The target is a bacterial toxin of the BrnT family, the toxic half of a toxin-antitoxin pair. Its site combines exposed strands, neighbouring loops and helical surface, with hydrophobic patches among acidic residues. The binder is an antibody Fv, numbered sequentially along each chain. All structures and binding outcomes here are computed; none is measured.

Target: MEELYFEWDEDKRKSNIIKHGVDFADVVSIFYEESTLTIADPRHYDEERYIALGLDAKTRLVVVVHVYRDEDVIRIISARLADFKEKQQFEQVNYGR

Starting design: VH: QVQLVQSGAEVKKPGSSVKVSCKASGGLSLFDVDSWVRQAPGQGLEWMGWILLFFDSINYAQKFQGRVIITADESSNTAYMELNSLKSEDTAVYYCAKLFDESRGSRRRPVGPVIEIWGQGTMVTVSS VL: DIVLTQTPLSLPVSLGDQASISCRSSQSLVDSNRRVRYHWYLQKPGQSPKLLIYKVSERYSGVPDRFSGSGSGTDFTLKISRVEAEDLGVYFCSQLTFSFRATFGAGTKLELK

Structure prediction before any mutation:
């Protein structure tokens, strides 16, 4: 059973493509990948946010800010390409380099 | 396996400052949180604050706000806690600790933050 | 702020006894994602605390199955089915907020009669 539900603000999805070159529709696959790393974001938000680092549908390493609306409902807030430091950490954790 | 090694014991006079170091070795973590907790003799544990360099984020317990400075140096894997304007009630063992809040794999969200690894402690004695 | 109240503060036992330690929170510890950030630590004499149970009931690596955690809402319990000499020391309950702010109970000293 791998049924996850995704939601987002459509205007935010469009602006995220323009600003970062990343479509939320492409990043949902990150939540099905074994290599994905997810952490809580401890900064002061009105809601409990998480950051996932993993490969999108185009095999690009992305950083995805999201929240859980329910155990299997994920709202995507923003997404961007990983920077060099994030890529190194992803590779070290997953590949031991 | 991550180990945290702290600097040695210190004896300080009231009004002075102390800076305790904490060096991490081994282990891998995407986002380390360096947390500091103290324990006065015969007393319980008291959280002081944390630093997370990845987000350039620092959080201090209200009791220590204005007196504590927590910093970290990623290149040396060393965190520091400085406590200023020392008083006799600051006599305690000071621990650095690492929080771990990371999950791997599909559909997984983090367990939630937990202090997983503790340093050996640094005794700071404040007396005249 | 959240206050954690442990009972008892001292628990004398004989080896082989069952032991039960209570921790009560001044506020419910269930977050908006229904995750509970409630943990137990053991501090042996002369040592730093070590993680024993996290997320109410999950045993940390290397922790024997004679340790079990349970609870919900404001009431949490650590049980030891058969106390061994290596289990002696001070037990602390703890919680962390989503912003990683920690609170600890006052501790329960598990000691021989």
């Amino acid at each position: 059973m791998e049924e996850l539900y995704f939601e987002w603000d459509e205007d935010k999805r469009k602006s995220n493509i323009i600003k970062h070159g990343v479509d939320f529709a492409d990043v949902v696959s990150i939540f099905y990948e074994e290599s994905t790393l997810t952490i809580a974001d401890p900064r002061h938000y009105d809601e409990e946010r998480y950051i996932a680092l993993g490969l999108d549908a185009k095999t690009r390493l992305v950083v995805v800010v999201h929240v859980y609306r329910d155990e299997d409902v994920i709202r995507i807030i923003s997404a961007r390409l990983a920077d060099f430091k994030e890529k190194q950490q992803f590779e070290q954790v997953n590949y031991g380099r | 396996q991550v180990q945290l090694v702290q600097s040695g014991a210190e004896v300080k006079k009231p009004g002075s400052s102390v800076k305790v170091s904490c060096k991490a070795s081994g282990g891998l973590s995407l986002f380390d949180v360096d947390s500091w907790v103290r324990q006065a003799p015969g007393q319980g544990l008291e959280w002081m604050g944390w630093i997370l360099l990845f987000f350039d984020s620092i959080n201090y317990a209200q009791k220590f706000q204005g007196r504590v400075i927590i910093t970290a140096d990623e290149s040396s894997n060393t965190a520091y806690m400085e406590l200023n304007s020392l008083k006799s009630e600051d006599t305690a063992v000071y621990y650095c600790a690492k929080l771990f809040d990371e999950s791997r794999g599909s559909r997984r969200r983090p367990v939630g933050p937990v202090i997983e690894i503790w340093g050996q402690g640094t005794m700071v004695t404040v007396s005249s | 702020d959240i206050v954690l109240t442990q009972t008892p503060l001292s628990l004398p036992v004989s080896l082989g006894d069952q032991a039960s330690i209570s921790c009560r929170s001044s506020q419910s510890l269930v977050d908006s994602n229904r995750r509970v950030r409630y943990h137990w630590y053991l501090q042996k004499p002369g040592q730093s605390p070590k993680l024993l149970i996290y997320k109410v009931s999950e045993r940390y690596s290397g922790v024997p199955d004679r340790f079990s955690g349970s609870g919900s809402g404001t009431d949490f319990t650590l049980k030891i089915s058969r106390v061994e000499a290596e289990d002696l020391g001070v037990y602390f309950c703890s919680q962390l907020t989503f912003s990683f702010r920690a609170t600890f109970g006052a501790g329960t000293k598990l000691e021989l009669k």

At the start, heavy-chain CDR-H3 makes backbone hydrogen bonds along the target from F31 to T38. CDR-H2 surrounds target P42, and the light chain faces target E48 and Y50.

Trial 1 is heavy-chain F31->N / light-chain R35->K. The phenylalanine rests against target I39, and the arginine hydrogen-bonds to target Y50. Prediction places the pair below the running best, the starting design. N31 still meets I39, but K35 only grazes target E48. A polar amide on a hydrophobic patch and the lost hydrogen bond could each cost something.

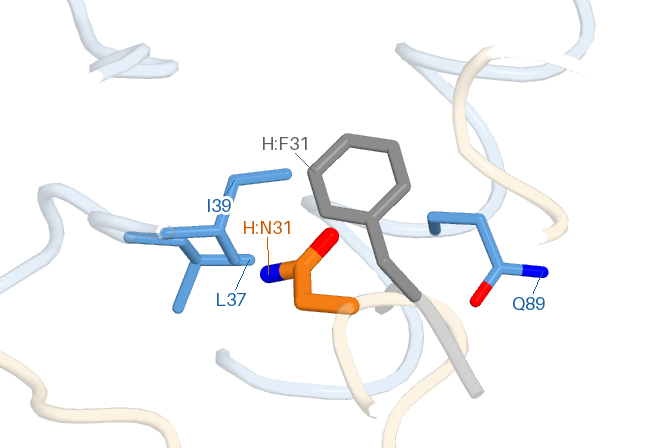
Heavy-chain F31->N near target L37, I39 and Q89, with the old side chain gray, the new one orange and target residues blue. Only one of the repeated predictions is pictured each time, with dashes for its possible hydrogen bonds; the text counts only contacts that most of the models share.

Trial 2 is heavy-chain S103->V / light-chain N33->L. S103 pairs its backbone with target T38, while N33 brushes target E48 and Y68. One would expect this variant to bind about as tightly as the running best, which stays. V103 keeps the pairing, which needs no particular side chain, and L33 reaches target D70.

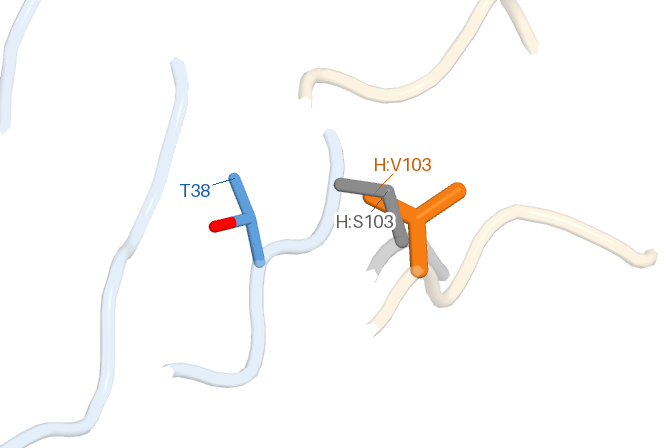
Heavy-chain S103->V beside target T38.

Trial 3 is light-chain S32->R / F98->K. S32 has no steady contact, and F98 lies against target A40, E48 and Y50. The predicted hold on the target is tighter, and both swaps carry forward. K98 contacts E48, R32 finds no steady partner, and heavy-chain D101 gains a backbone bond to target A40. Added positive charge plausibly suits this acidic surface, though neither swap is isolated.

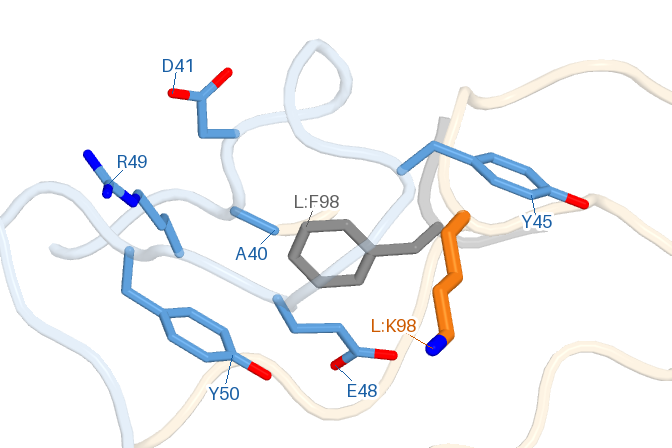
Light-chain F98->K among target A40, Y45, E48 and Y50.

Trial 4 is heavy-chain E102->R alone, at a position touching target I39. The variant is a stronger predicted binder and becomes the running best. R102 also touches I39, and light-chain R35 loses its bond to target Y50, so the contacts do not explain the gain. Removing a negative charge near an acidic target may help.

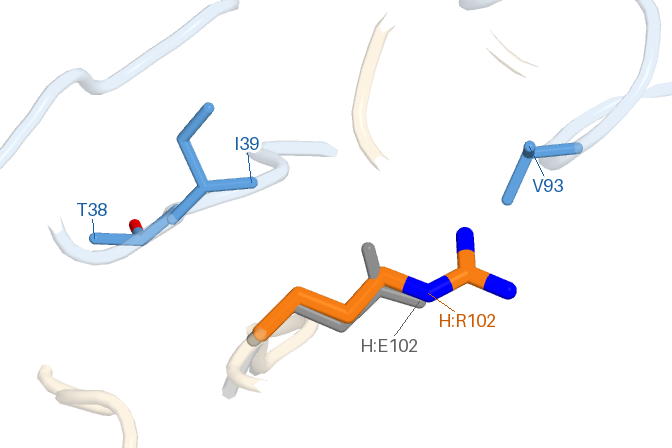
Heavy-chain E102->R near target T38, I39 and V93.

Trial 5 is heavy-chain S29->R / L52->F. S29 hydrogen-bonds to target Q89, and L52 sits against target P42. The modelled binder loses affinity relative to the running best. R29 bonds to Q89 through its backbone, and F52 reaches target I39 as well as P42. Heavy-chain F54 loses I39 and CDR-H1 contacts shift, suggesting that the added bulk displaces neighbours.

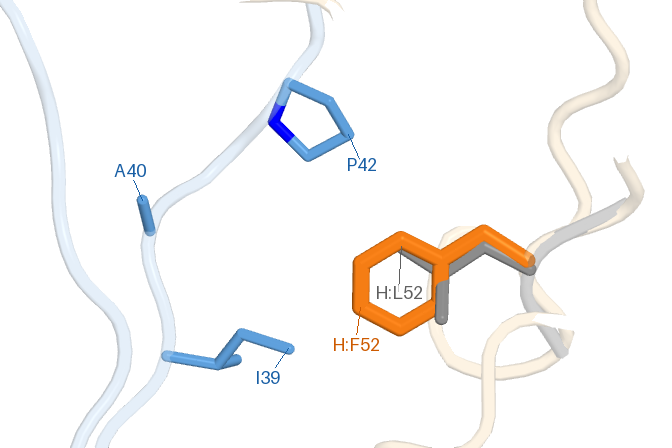
Heavy-chain L52->F near target I39, A40 and P42.

Trial 6 is heavy-chain R104->Y / R109->V. R104 touches target L37 and hydrogen-bonds to target N94; R109 leans on target Y68. With these swaps, binding is predicted to stay about the same, and neither is kept. Y104 meets target L37 and V93, and V109 meets target Y50 and Y68. New hydrophobic contact may offset the lost bond and charges.

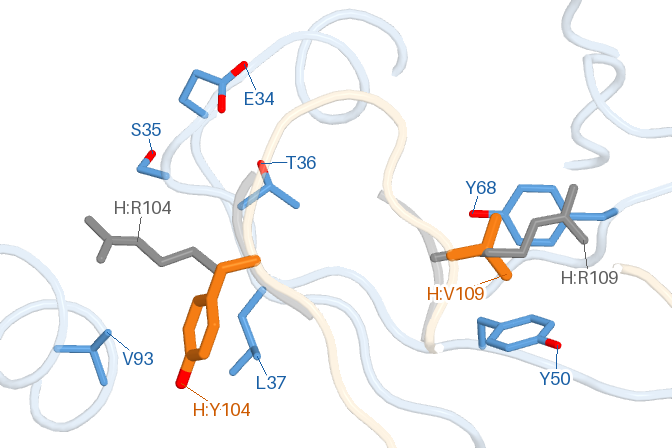
Heavy-chain R104->Y / R109->V near target L37, Y50, Y68 and V93.

Trial 7 is heavy-chain L28->R / light-chain D31->R. L28 grazes target Q89, and D31 sits close to the like charge of target E48. Modelling puts the pair far below the running best. R28 bonds to the backbone of target Q92, but R31 finds no steady partner, and heavy-chain D101 loses its bond to target A40. Reversing an apparent repulsion yields no salt bridge, and the long side chains may disturb the fit.

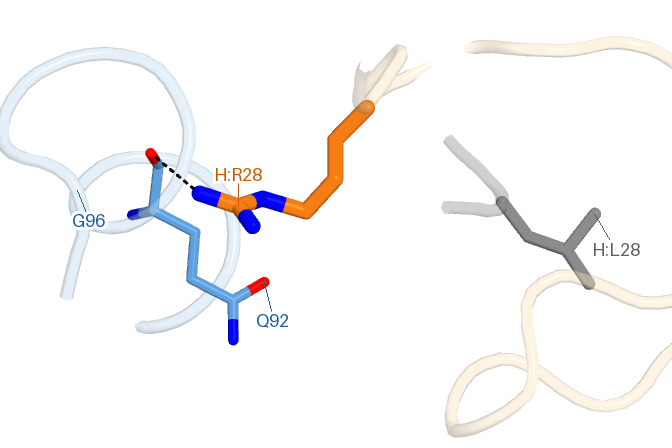
Heavy-chain L28->R near target Q92 and G96, with the old binder laid onto the new pose.

Trial 8 is heavy-chain S29->N / L52->I, replacing the residues that bond to target Q89 and touch target P42. One would expect binding about equal to the running best, which is retained. N29 only skims target Q89 and Q92, while I52 keeps P42. The serine's bond seems dispensable, and a similarly sized aliphatic residue appears adequate at 52.

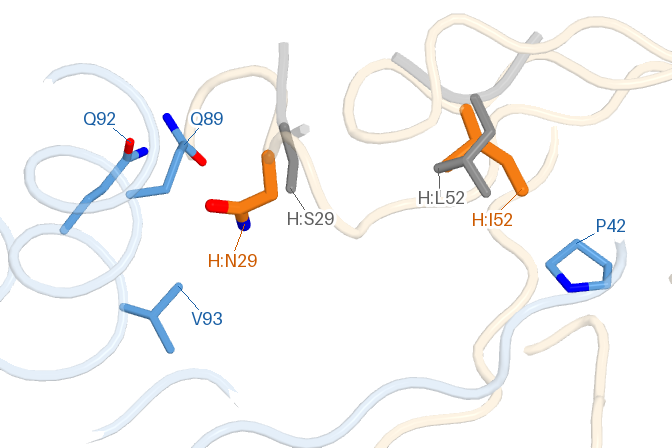
Heavy-chain S29->N / L52->I near target P42, Q89, Q92 and V93.

Trial 9 is heavy-chain R104->P / light-chain S99->T. R104 engages target L37 and N94, and S99 lightly meets target P42 and H44. The computed hold is looser. T99 touches target P42 and Y45, but P104 has no steady contact, and the heavy-chain D101 bond to target A40 disappears. Unlike tyrosine, proline gives up L37, and it may also bend the loop unfavourably.

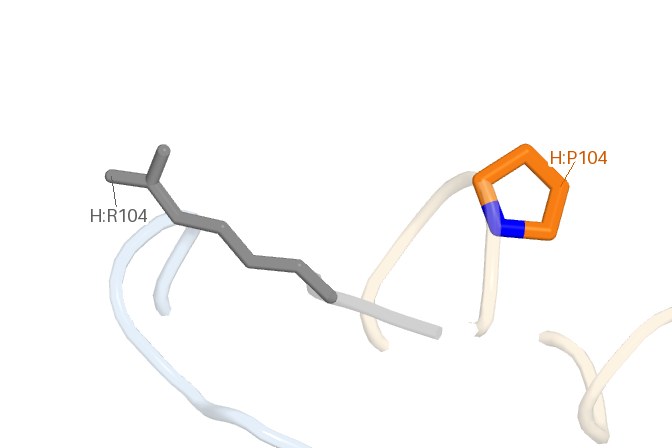
Heavy-chain R104->P, with the old binder laid onto the new pose.

Trial 10 is heavy-chain L52->I / light-chain R32->F. L52 contacts target P42, and R32 grazes target R69. The variant is a weaker predicted binder. I52 retains P42, while F32 has no steady contact. Since I52 was tolerated in trial 8, suspicion falls on F32, which removes a positive charge and adds an unpartnered ring.

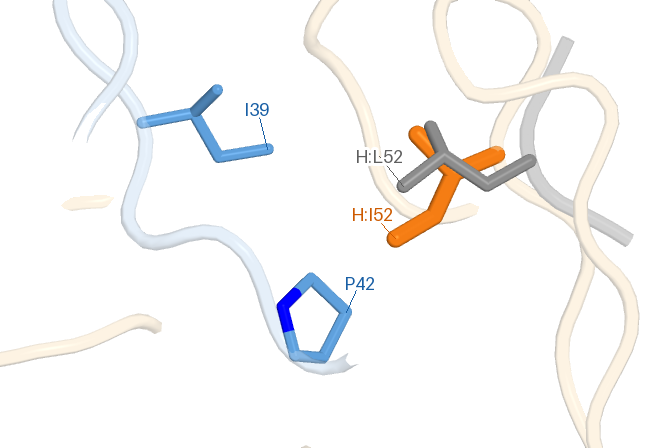
Heavy-chain L52->I beside target I39 and P42.

Trial 11 is heavy-chain L30->H / R102->Q. L30 lies along target K85, E86 and Q89, and R102 touches target I39. The model shows a loss of affinity against the running best. H30 keeps only K85, while Q102 still meets I39. Poorer coverage of the helix, the lost charge, or both may be responsible.

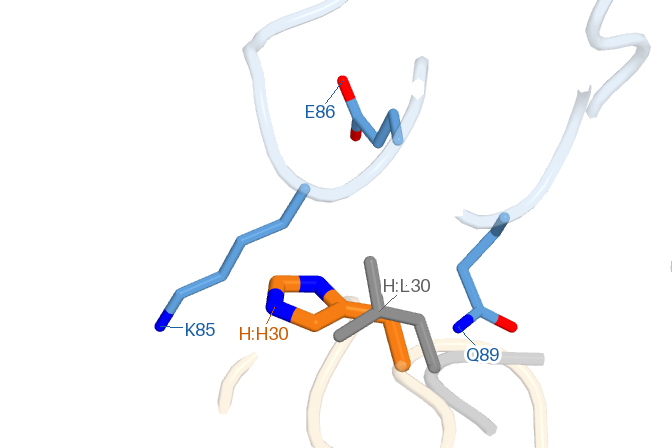
Heavy-chain L30->H near target K85, E86 and Q89.

Trial 12 is heavy-chain R102->W / light-chain N33->L. R102 touches target I39, and N33 now hydrogen-bonds to target E48. Binding is predicted to improve, and both swaps join the running best. W102 spans target I39 and V93, L33 lies against target Y68 and D70, and light-chain R32 bonds to the backbone of target R69. The indole plausibly fills a hydrophobic patch, so 102 need not be charged. L33 was part of a neutral pair earlier, but its share here is unknown.

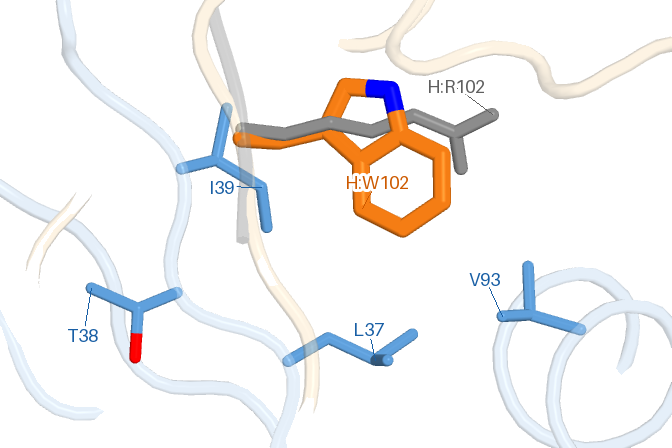
Heavy-chain R102->W among target L37, T38, I39 and V93.

Trial 13 is heavy-chain S103->V / S106->N. S103 pairs with the backbone of target T38; S106 bonds to the backbones of target Y32 and E33 and touches target E34. Prediction ranks the pair above the running best, and both are kept. The new residues repeat those contacts, and heavy-chain P110 regains target I39. The contacts explain little, though valine's preference for extended backbone could steady the loop.

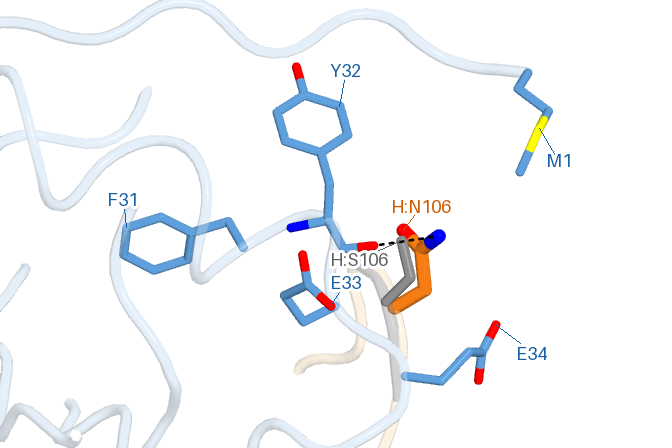
Heavy-chain S106->N near target F31, Y32, E33 and E34.

Trial 14 is heavy-chain R107->L / light-chain R35->Y. R107 bonds to the backbones of target E2 and F31 and rests on target L4 and Y32. R35 now forms a salt bridge with target E48 and a hydrogen bond with target Y50. One would expect this variant to bind more weakly. L107 keeps the packing and the F31 bond but loses the E2 bond, and Y35 has no steady contact. Losing the arginines' polar interactions is the likely cost.

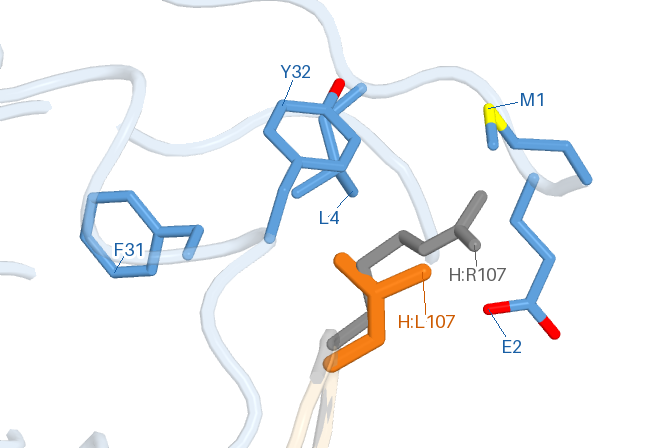
Heavy-chain R107->L near target E2, L4, F31 and Y32.

Trial 15 is heavy-chain L28->F / L30->I. L28 has no steady contact, while L30 touches target K85 and Q89 and bonds to Q89 through its backbone. The predicted hold is neither tighter nor looser, so the running best stands. I30 reproduces the leucine's contacts, and F28 adds a backbone bond to target Q92. Either aliphatic isomer seems to suit this helix.

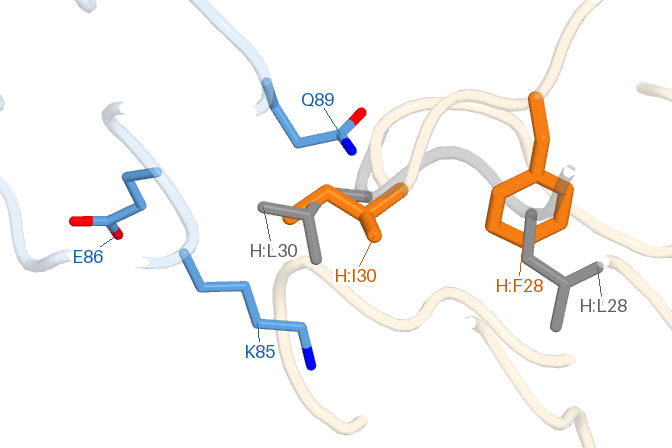
Heavy-chain L28->F / L30->I near target K85, E86 and Q89.

Trial 16 is heavy-chain R107->G / light-chain R35->L, replacing the arginine at target E2, L4, F31 and Y32 and the one at target E48 and Y50. The variant is a far weaker predicted binder. G107 keeps only the backbone bond to F31, and L35 has no steady contact. The drop exceeds that of trial 14, plausibly because glycine also surrenders packing and loosens the loop.

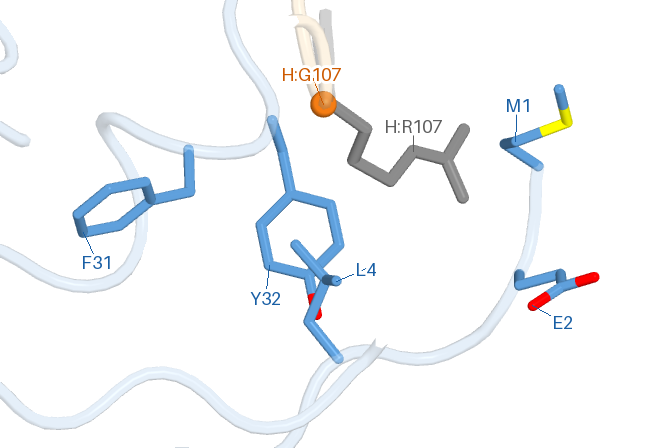
Heavy-chain R107->G near target E2, L4, F31 and Y32.

Trial 17 is heavy-chain P110->I / light-chain R35->N. P110 nestles against target T38, I39 and Y50, and R35 holds target E48 and Y50. The modelled binder shows a large loss of affinity. I110 keeps only Y50, N35 scarcely reaches its partners, and heavy-chain N106 loses target Y32 and E34. Proline may help shape CDR-H3, and asparagine is short and uncharged.

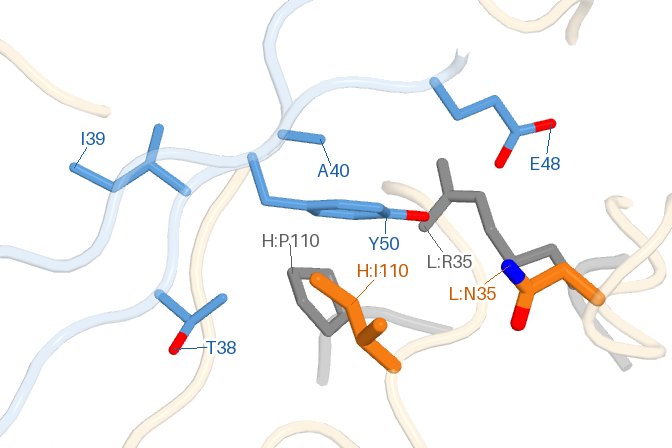
Heavy-chain P110->I / light-chain R35->N near target T38, I39, A40, E48 and Y50.

The overall best comes from trial 13 and carries heavy-chain E102->W / S103->V / S106->N and light-chain S32->R / N33->L / F98->K. It is predicted to bind far better than the start, with a confidently modelled interface.

Final design: VH: QVQLVQSGAEVKKPGSSVKVSCKASGGLSLFDVDSWVRQAPGQGLEWMGWILLFFDSINYAQKFQGRVIITADESSNTAYMELNSLKSEDTAVYYCAKLFDWVRGNRRRPVGPVIEIWGQGTMVTVSS VL: DIVLTQTPLSLPVSLGDQASISCRSSQSLVDRLRRVRYHWYLQKPGQSPKLLIYKVSERYSGVPDRFSGSGSGTDFTLKISRVEAEDLGVYFCSQLTKSFRATFGAGTKLELK

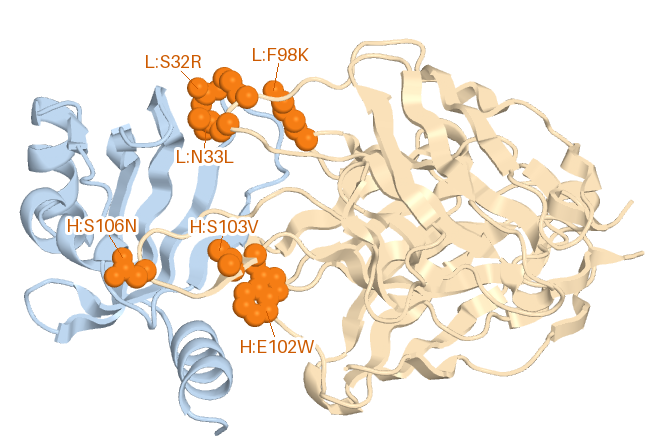
The final complex, with the target pale blue, the binder pale orange and side chains that differ from the start as orange spheres.

The predictions favor a CDR-H3 that follows the target's backbone from F31 to A40, with V103, N106, R107 and P110 in place. They favor hydrophobic cover from the heavy chain: W102 over target I39 and V93, F31 over target L37 and I39, and leucine or isoleucine at 30 and 52, facing target Q89 and P42. Heavy-chain 104 accepts arginine or tyrosine against target L37.

On the light chain, they favor R35 and K98 facing target E48, with R32 and L33 near target Y68 to D70. Every variant lacking R35 is predicted to be weaker, although each also carries another swap, and most of these preferences likewise rest on pairs. The changes to avoid are proline at heavy-chain 104, glycine at 107, replacement of P110, extra bulk at 52, and arginines added without a clear fit, as at heavy-chain 28 with light-chain 31.